# TsaE and a nanobody: reading an interface one replacement at a time

Our target is TsaE from an Anaerolineae bacterium, a protein that helps bacteria make the threonylcarbamoyladenosine modification on tRNA. The sequence shown may be one domain of it.

Target sequence: MTILISTSPEQTRQIGYYLGQLLDAGDVICLDGDLGAGKTTFSAGVGEGWGTEHPLTSPTFVIVQQYDRALDRQVLYHLDAYRLDAEGDAESVGLLDIFDANGAVLIEWPEKIRSWLPDDHLWIHFTIDDNDDSRRTLTLQAAGNRSLMLLDVLKAKFGD

The site joins three kinds of surface. One helix offers Y18, Q21 and L22, leading into a loop with D24, A25 and G26. A second helix, N145 to K157, mixes greasy residues (M149, V153, A156) with charged ones (R146, D152, K155, K157). Around F99, D100 and P118 lies a further patch, mostly loop.

The binder is a nanobody, numbered sequentially along the chain shown.

Starting binder sequence: QVQLQESGGGLVQAGGSLRLSCAASGTISGAKFIGWYRQAPGKERELVAGIHNGIVPVYADSVKGRFTISRDNAKNTVYLQMNSLKPEDTAVYYCAVFIRNGSRGRDTYTYWGQGTQVTVSS

Predicted complex (target, then binder):
Amino acid sequence: MTILISTSPEQTRQIGYYLGQLLDAGDVICLDGDLGAGKTTFSAGVGEGWGTEHPLTSPTFVIVQQYDRALDRQVLYHLDAYRLDAEGDAESVGLLDIFDANGAVLIEWPEKIRSWLPDDHLWIHFTIDDNDDSRRTLTLQAAGNRSLMLLDVLKAKFGD
Amino acid sequence: QVQLQESGGGLVQAGGSLRLSCAASGTISGAKFIGWYRQAPGKERELVAGIHNGIVPVYADSVKGRFTISRDNAKNTVYLQMNSLKPEDTAVYYCAVFIRNGSRGRDTYTYWGQGTQVTVSS
């Protein structure tokens, strides 16, 4: 378990940018936290670092968004599980096919689909400081060897 | 499947330099990540430097500008050049290699060396 501190939306985006540069097919990143805690800002950074042709945007009705990267065959899947209920909804969006695809997966509201998550995933919990509205705490927990390596790299770059 | 052997550790005065080597028994050219970690007594093991996807170096802020990671693919060897050493750099240094098993990255094998002691005296 590792804690990273962000003091601005720009810093939150930068942490996401750095992680995005590291992502490969098979990586699963889970973003947990309340509305306004920084998940969307972080996701935008991830898309930029990964190299999407179009910016990641907050979906209104889209549960799964697919983003291509120029010059290779990898895809970044952006899943917002907020509106999913129970196991049946996860099957209806083809969640297993997404995890098996040639791409990385970025998940908002991952607690909704916890039983579907691959064993290897990186979980990031975002909290807002009660005393400083500009400050965010990112609590990182890795499951599996690949996600632990990603956590170690983020800690080395941004940790105290 | 992959065996790693570190060498080059030792005792050095503050301000000095050491070069660590990590020799691998099998090819590491396709490794997802190759890294140097360190662990001081009573502390957690931490990443010091690494090479991501074979070409992108990563450094802990505590060693940036003083340490340089490099590799020699022909010799299956990874190096850590450590300059301007400080007593805080005293630790056992481990080489680690993260290898993807060929499925879509879901199974990553981690191989560790036995470690080499670096001691920096004031």

In its modelled pose, F33, L47 and V58 cover the greasy part of the second helix, while the CDR3 loop reaches N145 and the A25–G26 loop. Every effect on binding described here is computed, from how a structure prediction model scored the interface, and the structures are predicted too; nothing has been measured.

## V58I and F98Y

This mutant changes V58 in CDR2 and F98 in CDR3, and it is predicted to bind better than the starting design. V58 rests against the target's V153; I58 reaches Y18 as well. F98 sits on M149, whereas Y98 lies against N145 and R146. Isoleucine's extra carbon probably helps fill a greasy spot, but the two replacements arrive together, so the credit is shared. Both carry forward into the running best.

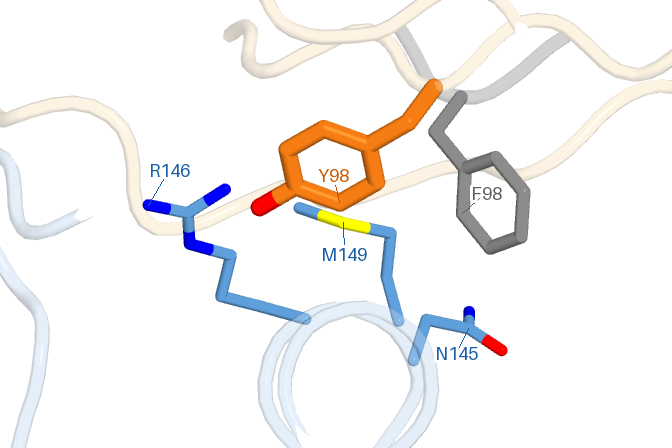
Close-up of F98Y, with the old side chain in gray, the new one in orange and target residues N145, R146 and M149 in blue. Throughout, dashed lines are the polar contacts of just the one model drawn; a bond that most other predictions lack is treated as absent in the text.

## I58W

Here the CDR2 residue I58 becomes tryptophan, and computed binding goes down by a large margin. I58 touches the target's Y18 and V153. With W58, the model no longer settles on a trustworthy arrangement, so there are no contacts to compare. The likely reason is size: tryptophan is much bulkier than isoleucine. The running best keeps I58.

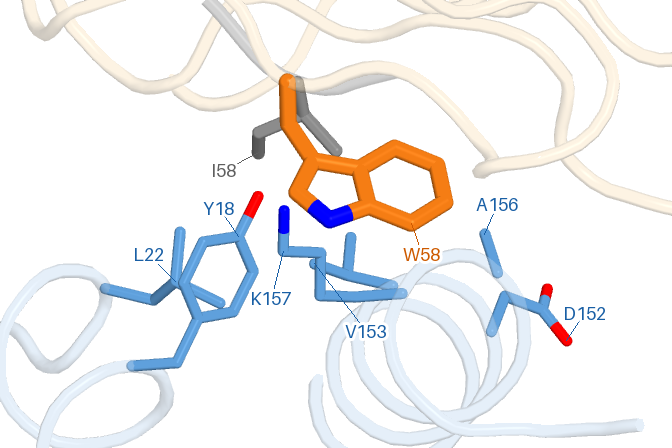
Close-up of I58W, the variant laid onto the earlier design's pose, with target residues including Y18, L22, V153 and A156.

## T108N

In CDR3, T108 becomes asparagine, and the mutant ranks lower than the running best. T108 hydrogen-bonds through its backbone to the target's N145. N108 loses that bond and only grazes A25. The whole pose shifts, and framework contacts from E44 to K155, and from A60 and D61 to A156, disappear. Those losses fit the poorer prediction, though the contacts don't show why this replacement moves the binder. T108 stays.

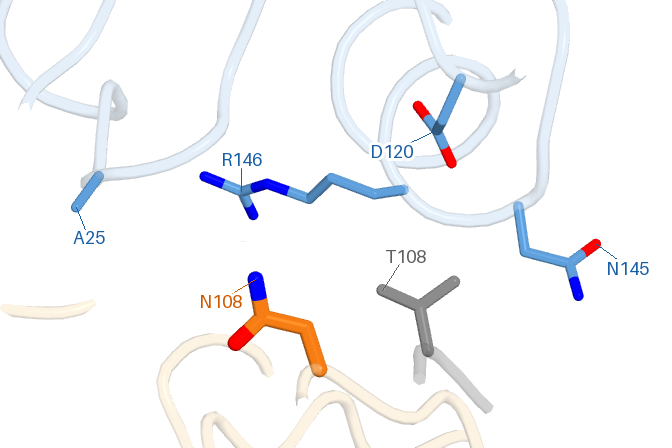
Close-up of T108N, with target residues A25, D120, N145 and R146.

## H52M and R100V

This mutant replaces H52 in CDR2 and R100 in CDR3, and the modelled interface deteriorates badly. H52's side chain hydrogen-bonds to the backbone of L22 and rests on that residue; M52 keeps only the resting contact. R100 bonds to the backbone of A25 and forms a salt bridge with D27, and V100 holds nothing steadily. Two polar side chains give way to two that cannot replace their bonds, which probably hurts. Which loss matters more is unresolved, and neither replacement is kept.

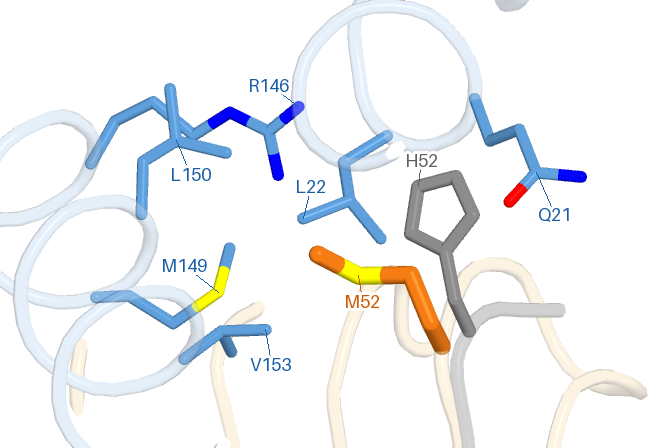
Close-up of H52M, with target residues including L22, R146, M149 and V153.

## K32D

Lysine 32 in CDR1 becomes aspartate, reversing its charge, and the predicted effect is positive. In the running best, K32 only brushes the target's D24, and D32 makes no steady contact at all. The changes appear around it: N53 now hydrogen-bonds to D24, Y98 moves from R146 to M149, and T108 touches N145. One plausible reason is that a positive charge leaves the neighborhood of the target's R146. D32 joins the running best.

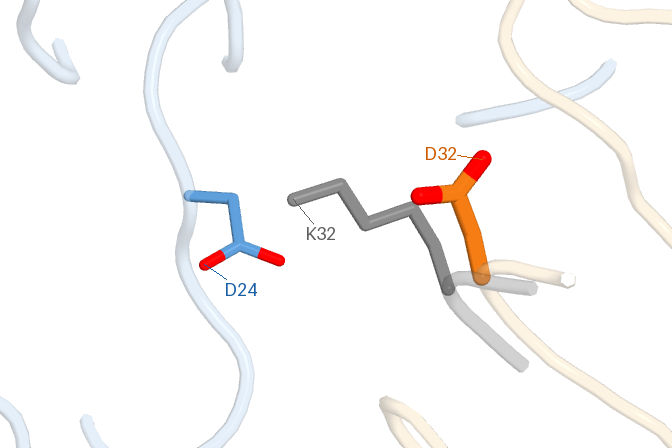
Close-up of K32D, with target residue D24.

## Y98N and T108W

Two CDR3 residues change here, Y98 and T108, and the mutant is predicted to bind worse. Y98 covers the target's N145 and M149; N98 keeps only M149. W108 retains the backbone hydrogen bond to N145 and the contact with R146, but no longer lies against N145. R106 gains contacts with G26, while N53 loses its bond to D24. Asparagine is smaller than tyrosine and has no ring, so it probably covers less surface. The pair can't be separated, and both residues revert.

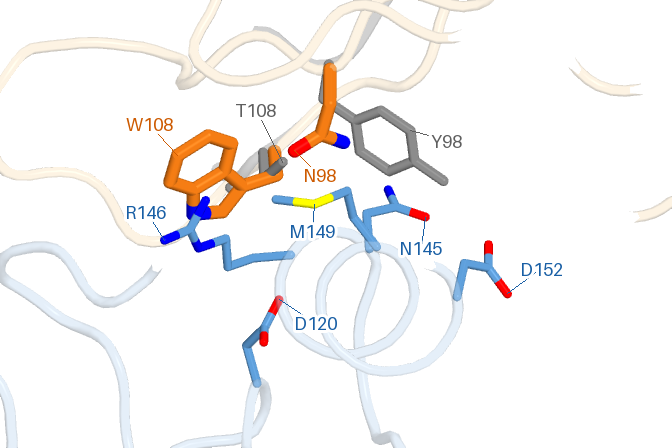
Close-up of T108W and Y98N, with target residues including N145, R146 and M149.

## H52Y and R106K

H52 in CDR2 becomes tyrosine and R106 in CDR3 becomes lysine, and computed binding stays about level with the running best. Y52 keeps histidine's bond to the backbone of L22 and adds contacts with R146 and M149. K106 keeps arginine's salt bridge with D100. Against that, N53 loses its bond to D24 and D61 its salt bridge with K157. Gains and losses may simply offset each other. Neither replacement is carried forward.

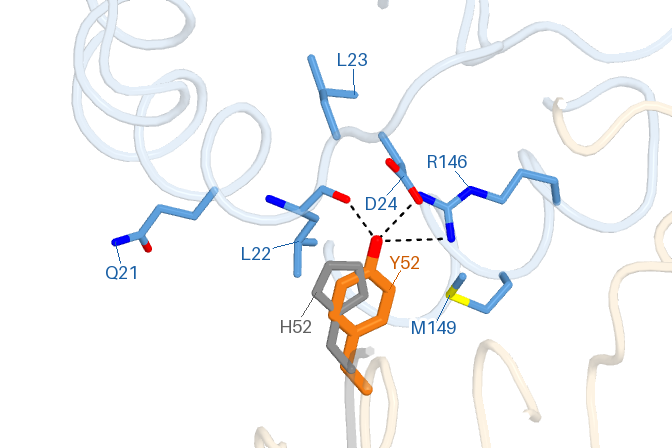
Close-up of H52Y, with target residues including L22, D24, R146 and M149.

## N53R and V56M

This mutant changes two CDR2 residues, N53 and V56, and it ranks higher than the running best. N53 hydrogen-bonds to the target's D24; R53 forms a salt bridge with it. V56 has no steady partner, while M56 reaches Y18, Q21 and L22. H52 also picks up a hydrogen bond to R146. A positive charge facing an acid is a natural match, and probably contributes, but the longer M56 may matter just as much. Both are carried forward.

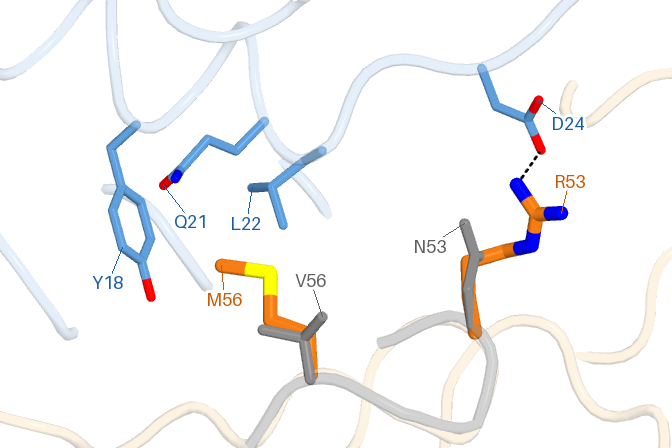
Close-up of N53R and V56M, with target residues Y18, Q21, L22 and D24.

## H52Y

Now H52 alone becomes tyrosine, on the updated running best, and the prediction hardly moves. Both residues bond to the backbone of L22 and to R146. Y52 spreads further, over R146 and M149, but E44 loses its salt bridge with K155 and T108 its contact with N145. The larger ring's extra contact is perhaps offset by those losses. H52 remains.

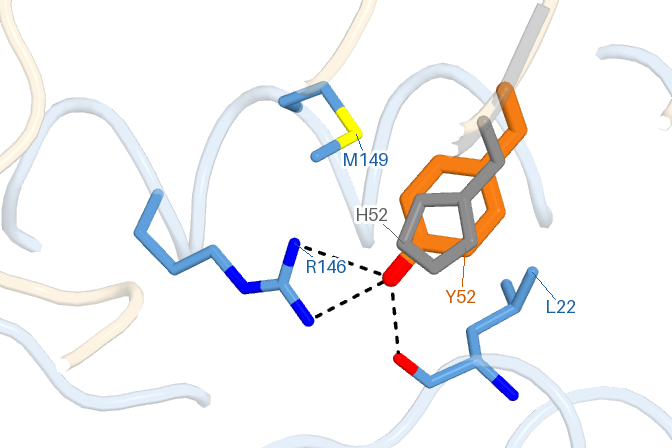
Close-up of H52Y, with target residues L22, R146 and M149.

## R53K

At position 53 in CDR2, arginine gives way to lysine, and the mutant scores on a par with the running best. R53 lies against D24 and forms a salt bridge with it, and K53 does the same. Both side chains are long and positively charged, which probably explains the tie. R53 stays in place.

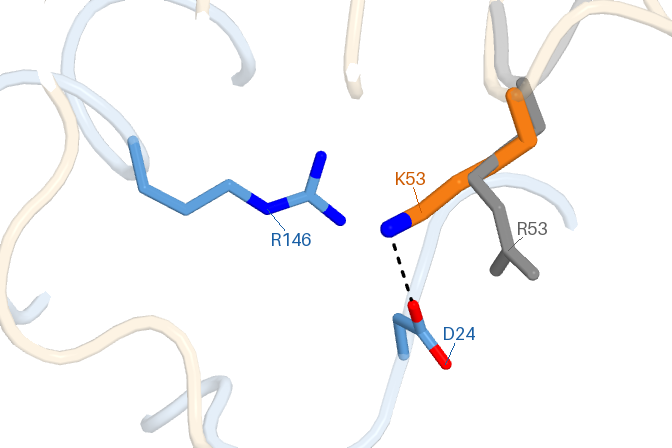
Close-up of R53K, with target residues D24 and R146.

## R106K

This time R106 in CDR3 becomes lysine by itself, and predicted binding is essentially unchanged. That is curious, because the contacts are not. R106 hydrogen-bonds to the backbones of G26 and F99 and lies against G26, P118 and D120, while K106 holds nothing steadily. The contacts don't explain the tie; perhaps they count for less than their number suggests. The running best keeps R106.

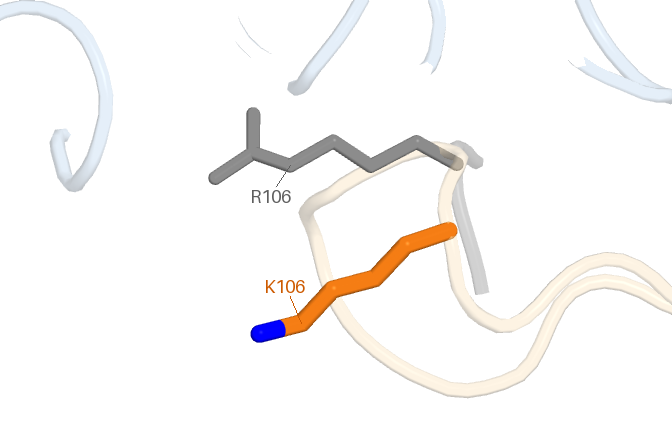
Close-up of R106K, the old binder laid onto the new pose, with no target residue close enough to be drawn.

## Y109L

Tyrosine 109, late in CDR3, becomes leucine, and the modelled interface improves. Its own contacts say little: both Y109 and L109 merely skim the target's N145. Nearby, R106 now touches F99 and T110 hydrogen-bonds to N145. The benefit may come through these neighbors, though the contacts don't show how leucine brings it about. L109 enters the running best.

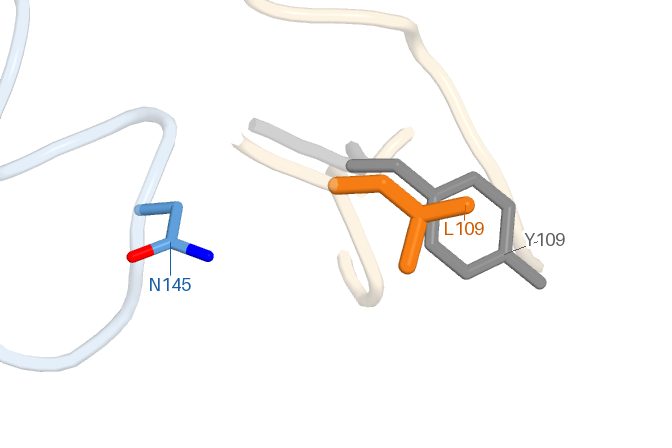
Close-up of Y109L, with target residue N145.

## F33L and R100K

F33 in CDR1 and R100 in CDR3 change together, and computed binding goes down. F33 covers the target's M149 and V153; L33 reaches only M149. R100 bonds to the backbone of A25, while K100 trades that for a salt bridge with D24. H52 also loses its contacts with R146 and M149. Leucine lacks phenylalanine's flat ring and probably covers less of the helix, but R100K may share the blame. Both replacements are dropped.

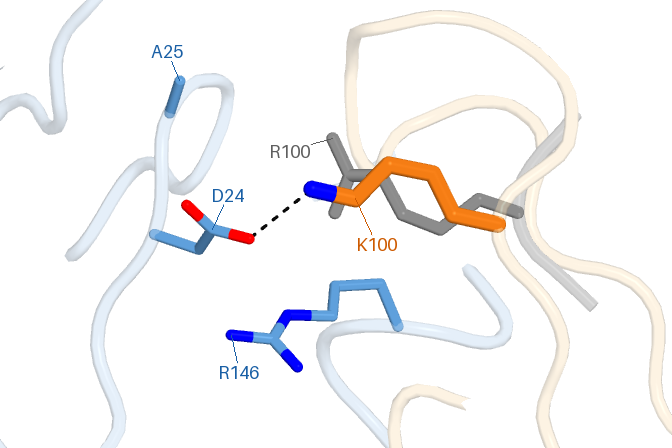
Close-up of R100K, with target residues D24, A25 and R146.

## Y98V and T110L

Another CDR3 pair, Y98 and T110, and this mutant is predicted to bind far worse. Y98 spans N145 and M149, and V98 keeps only M149. T110 hydrogen-bonds to N145; L110 merely rests against it. R100 gains a salt bridge with D27, yet the prediction still falls. Both replacements give up polar groups beside a polar asparagine, a likely cost that can't be assigned to either one. Y98 and T110 stay.

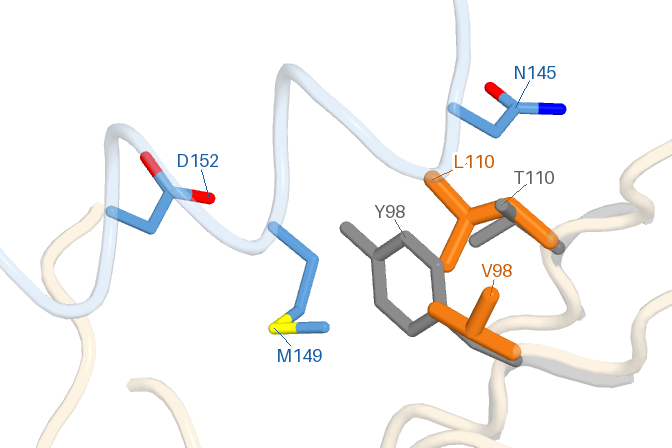
Close-up of Y98V and T110L, with target residues N145, M149 and D152.

## F33W

Phenylalanine 33 in CDR1 becomes tryptophan, and the predicted effect is negative. W33 still touches M149 and V153, just as F33 does. The losses are elsewhere: D32 and H52 let go of R146, and Y37 loses its hydrogen bond to D152. Tryptophan's larger ring system may disturb how the surrounding residues sit. F33 is retained.

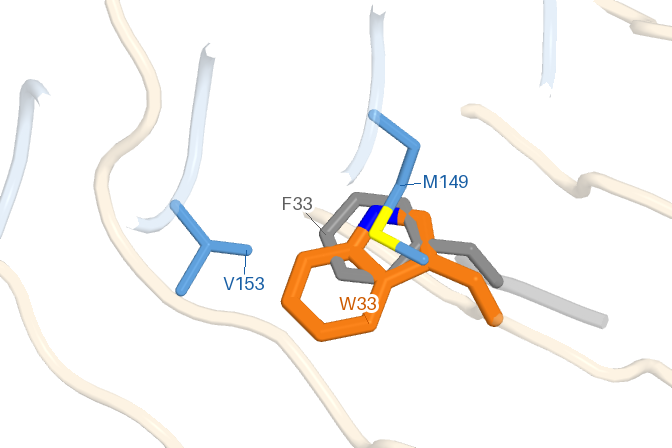
Close-up of F33W, with target residues M149 and V153.

## Where the design stands

The overall best is the running best that took in Y109L. It carries K32D, N53R, V56M, V58I, F98Y and Y109L, and is predicted to bind far better than the starting design.

Overall best sequence: QVQLQESGGGLVQAGGSLRLSCAASGTISGADFIGWYRQAPGKERELVAGIHRGIMPIYADSVKGRFTISRDNAKNTVYLQMNSLKPEDTAVYYCAVYIRNGSRGRDTLTYWGQGTQVTVSS

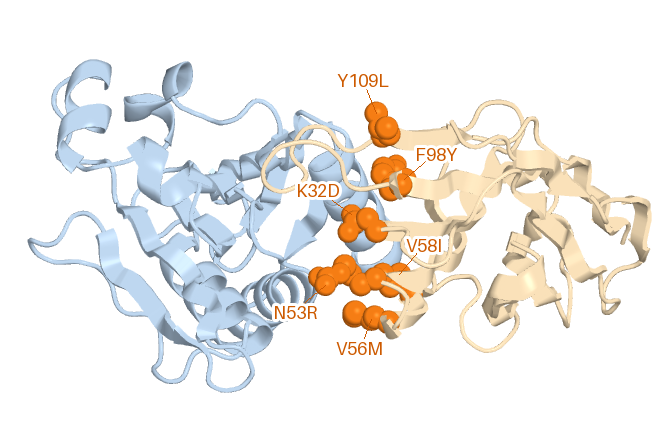
The whole final complex, with the target in pale blue, the binder in pale orange and the side chains that differ from the start as orange spheres.

## What this site wants from a binder

The predictions favor a greasy center with matched polar contacts around it. Facing M149 and V153, position 33 suits phenylalanine: tryptophan alone does worse, and leucine does worse in a pair. Position 58 wants a mid-sized aliphatic side chain. Isoleucine arrives in a favorable pair, and tryptophan is strongly disfavored.

Near D24, position 53 suits a long positive side chain, arginine or lysine alike. M56 arrives alongside R53, so its own share is unknown. At position 32, aspartate is favored over lysine, and in the final model it forms a salt bridge with R146.

Around N145, tyrosine at 98 looks sound, since asparagine and valine both appear in weaker pairs. Threonine at 108 is better supported, because asparagine alone does worse. Keeping threonine at 110 and arginine at 100 is sensible, though only paired replacements speak to either.

Some positions are forgiving: 52 accepts histidine or tyrosine, and 106 accepts arginine or lysine. Leucine at 109 is favored for reasons the contacts don't reveal.

What to avoid, then, is excess bulk at 33 and 58, a positive charge at 32, and, more tentatively, giving up polar side chains that already have partners.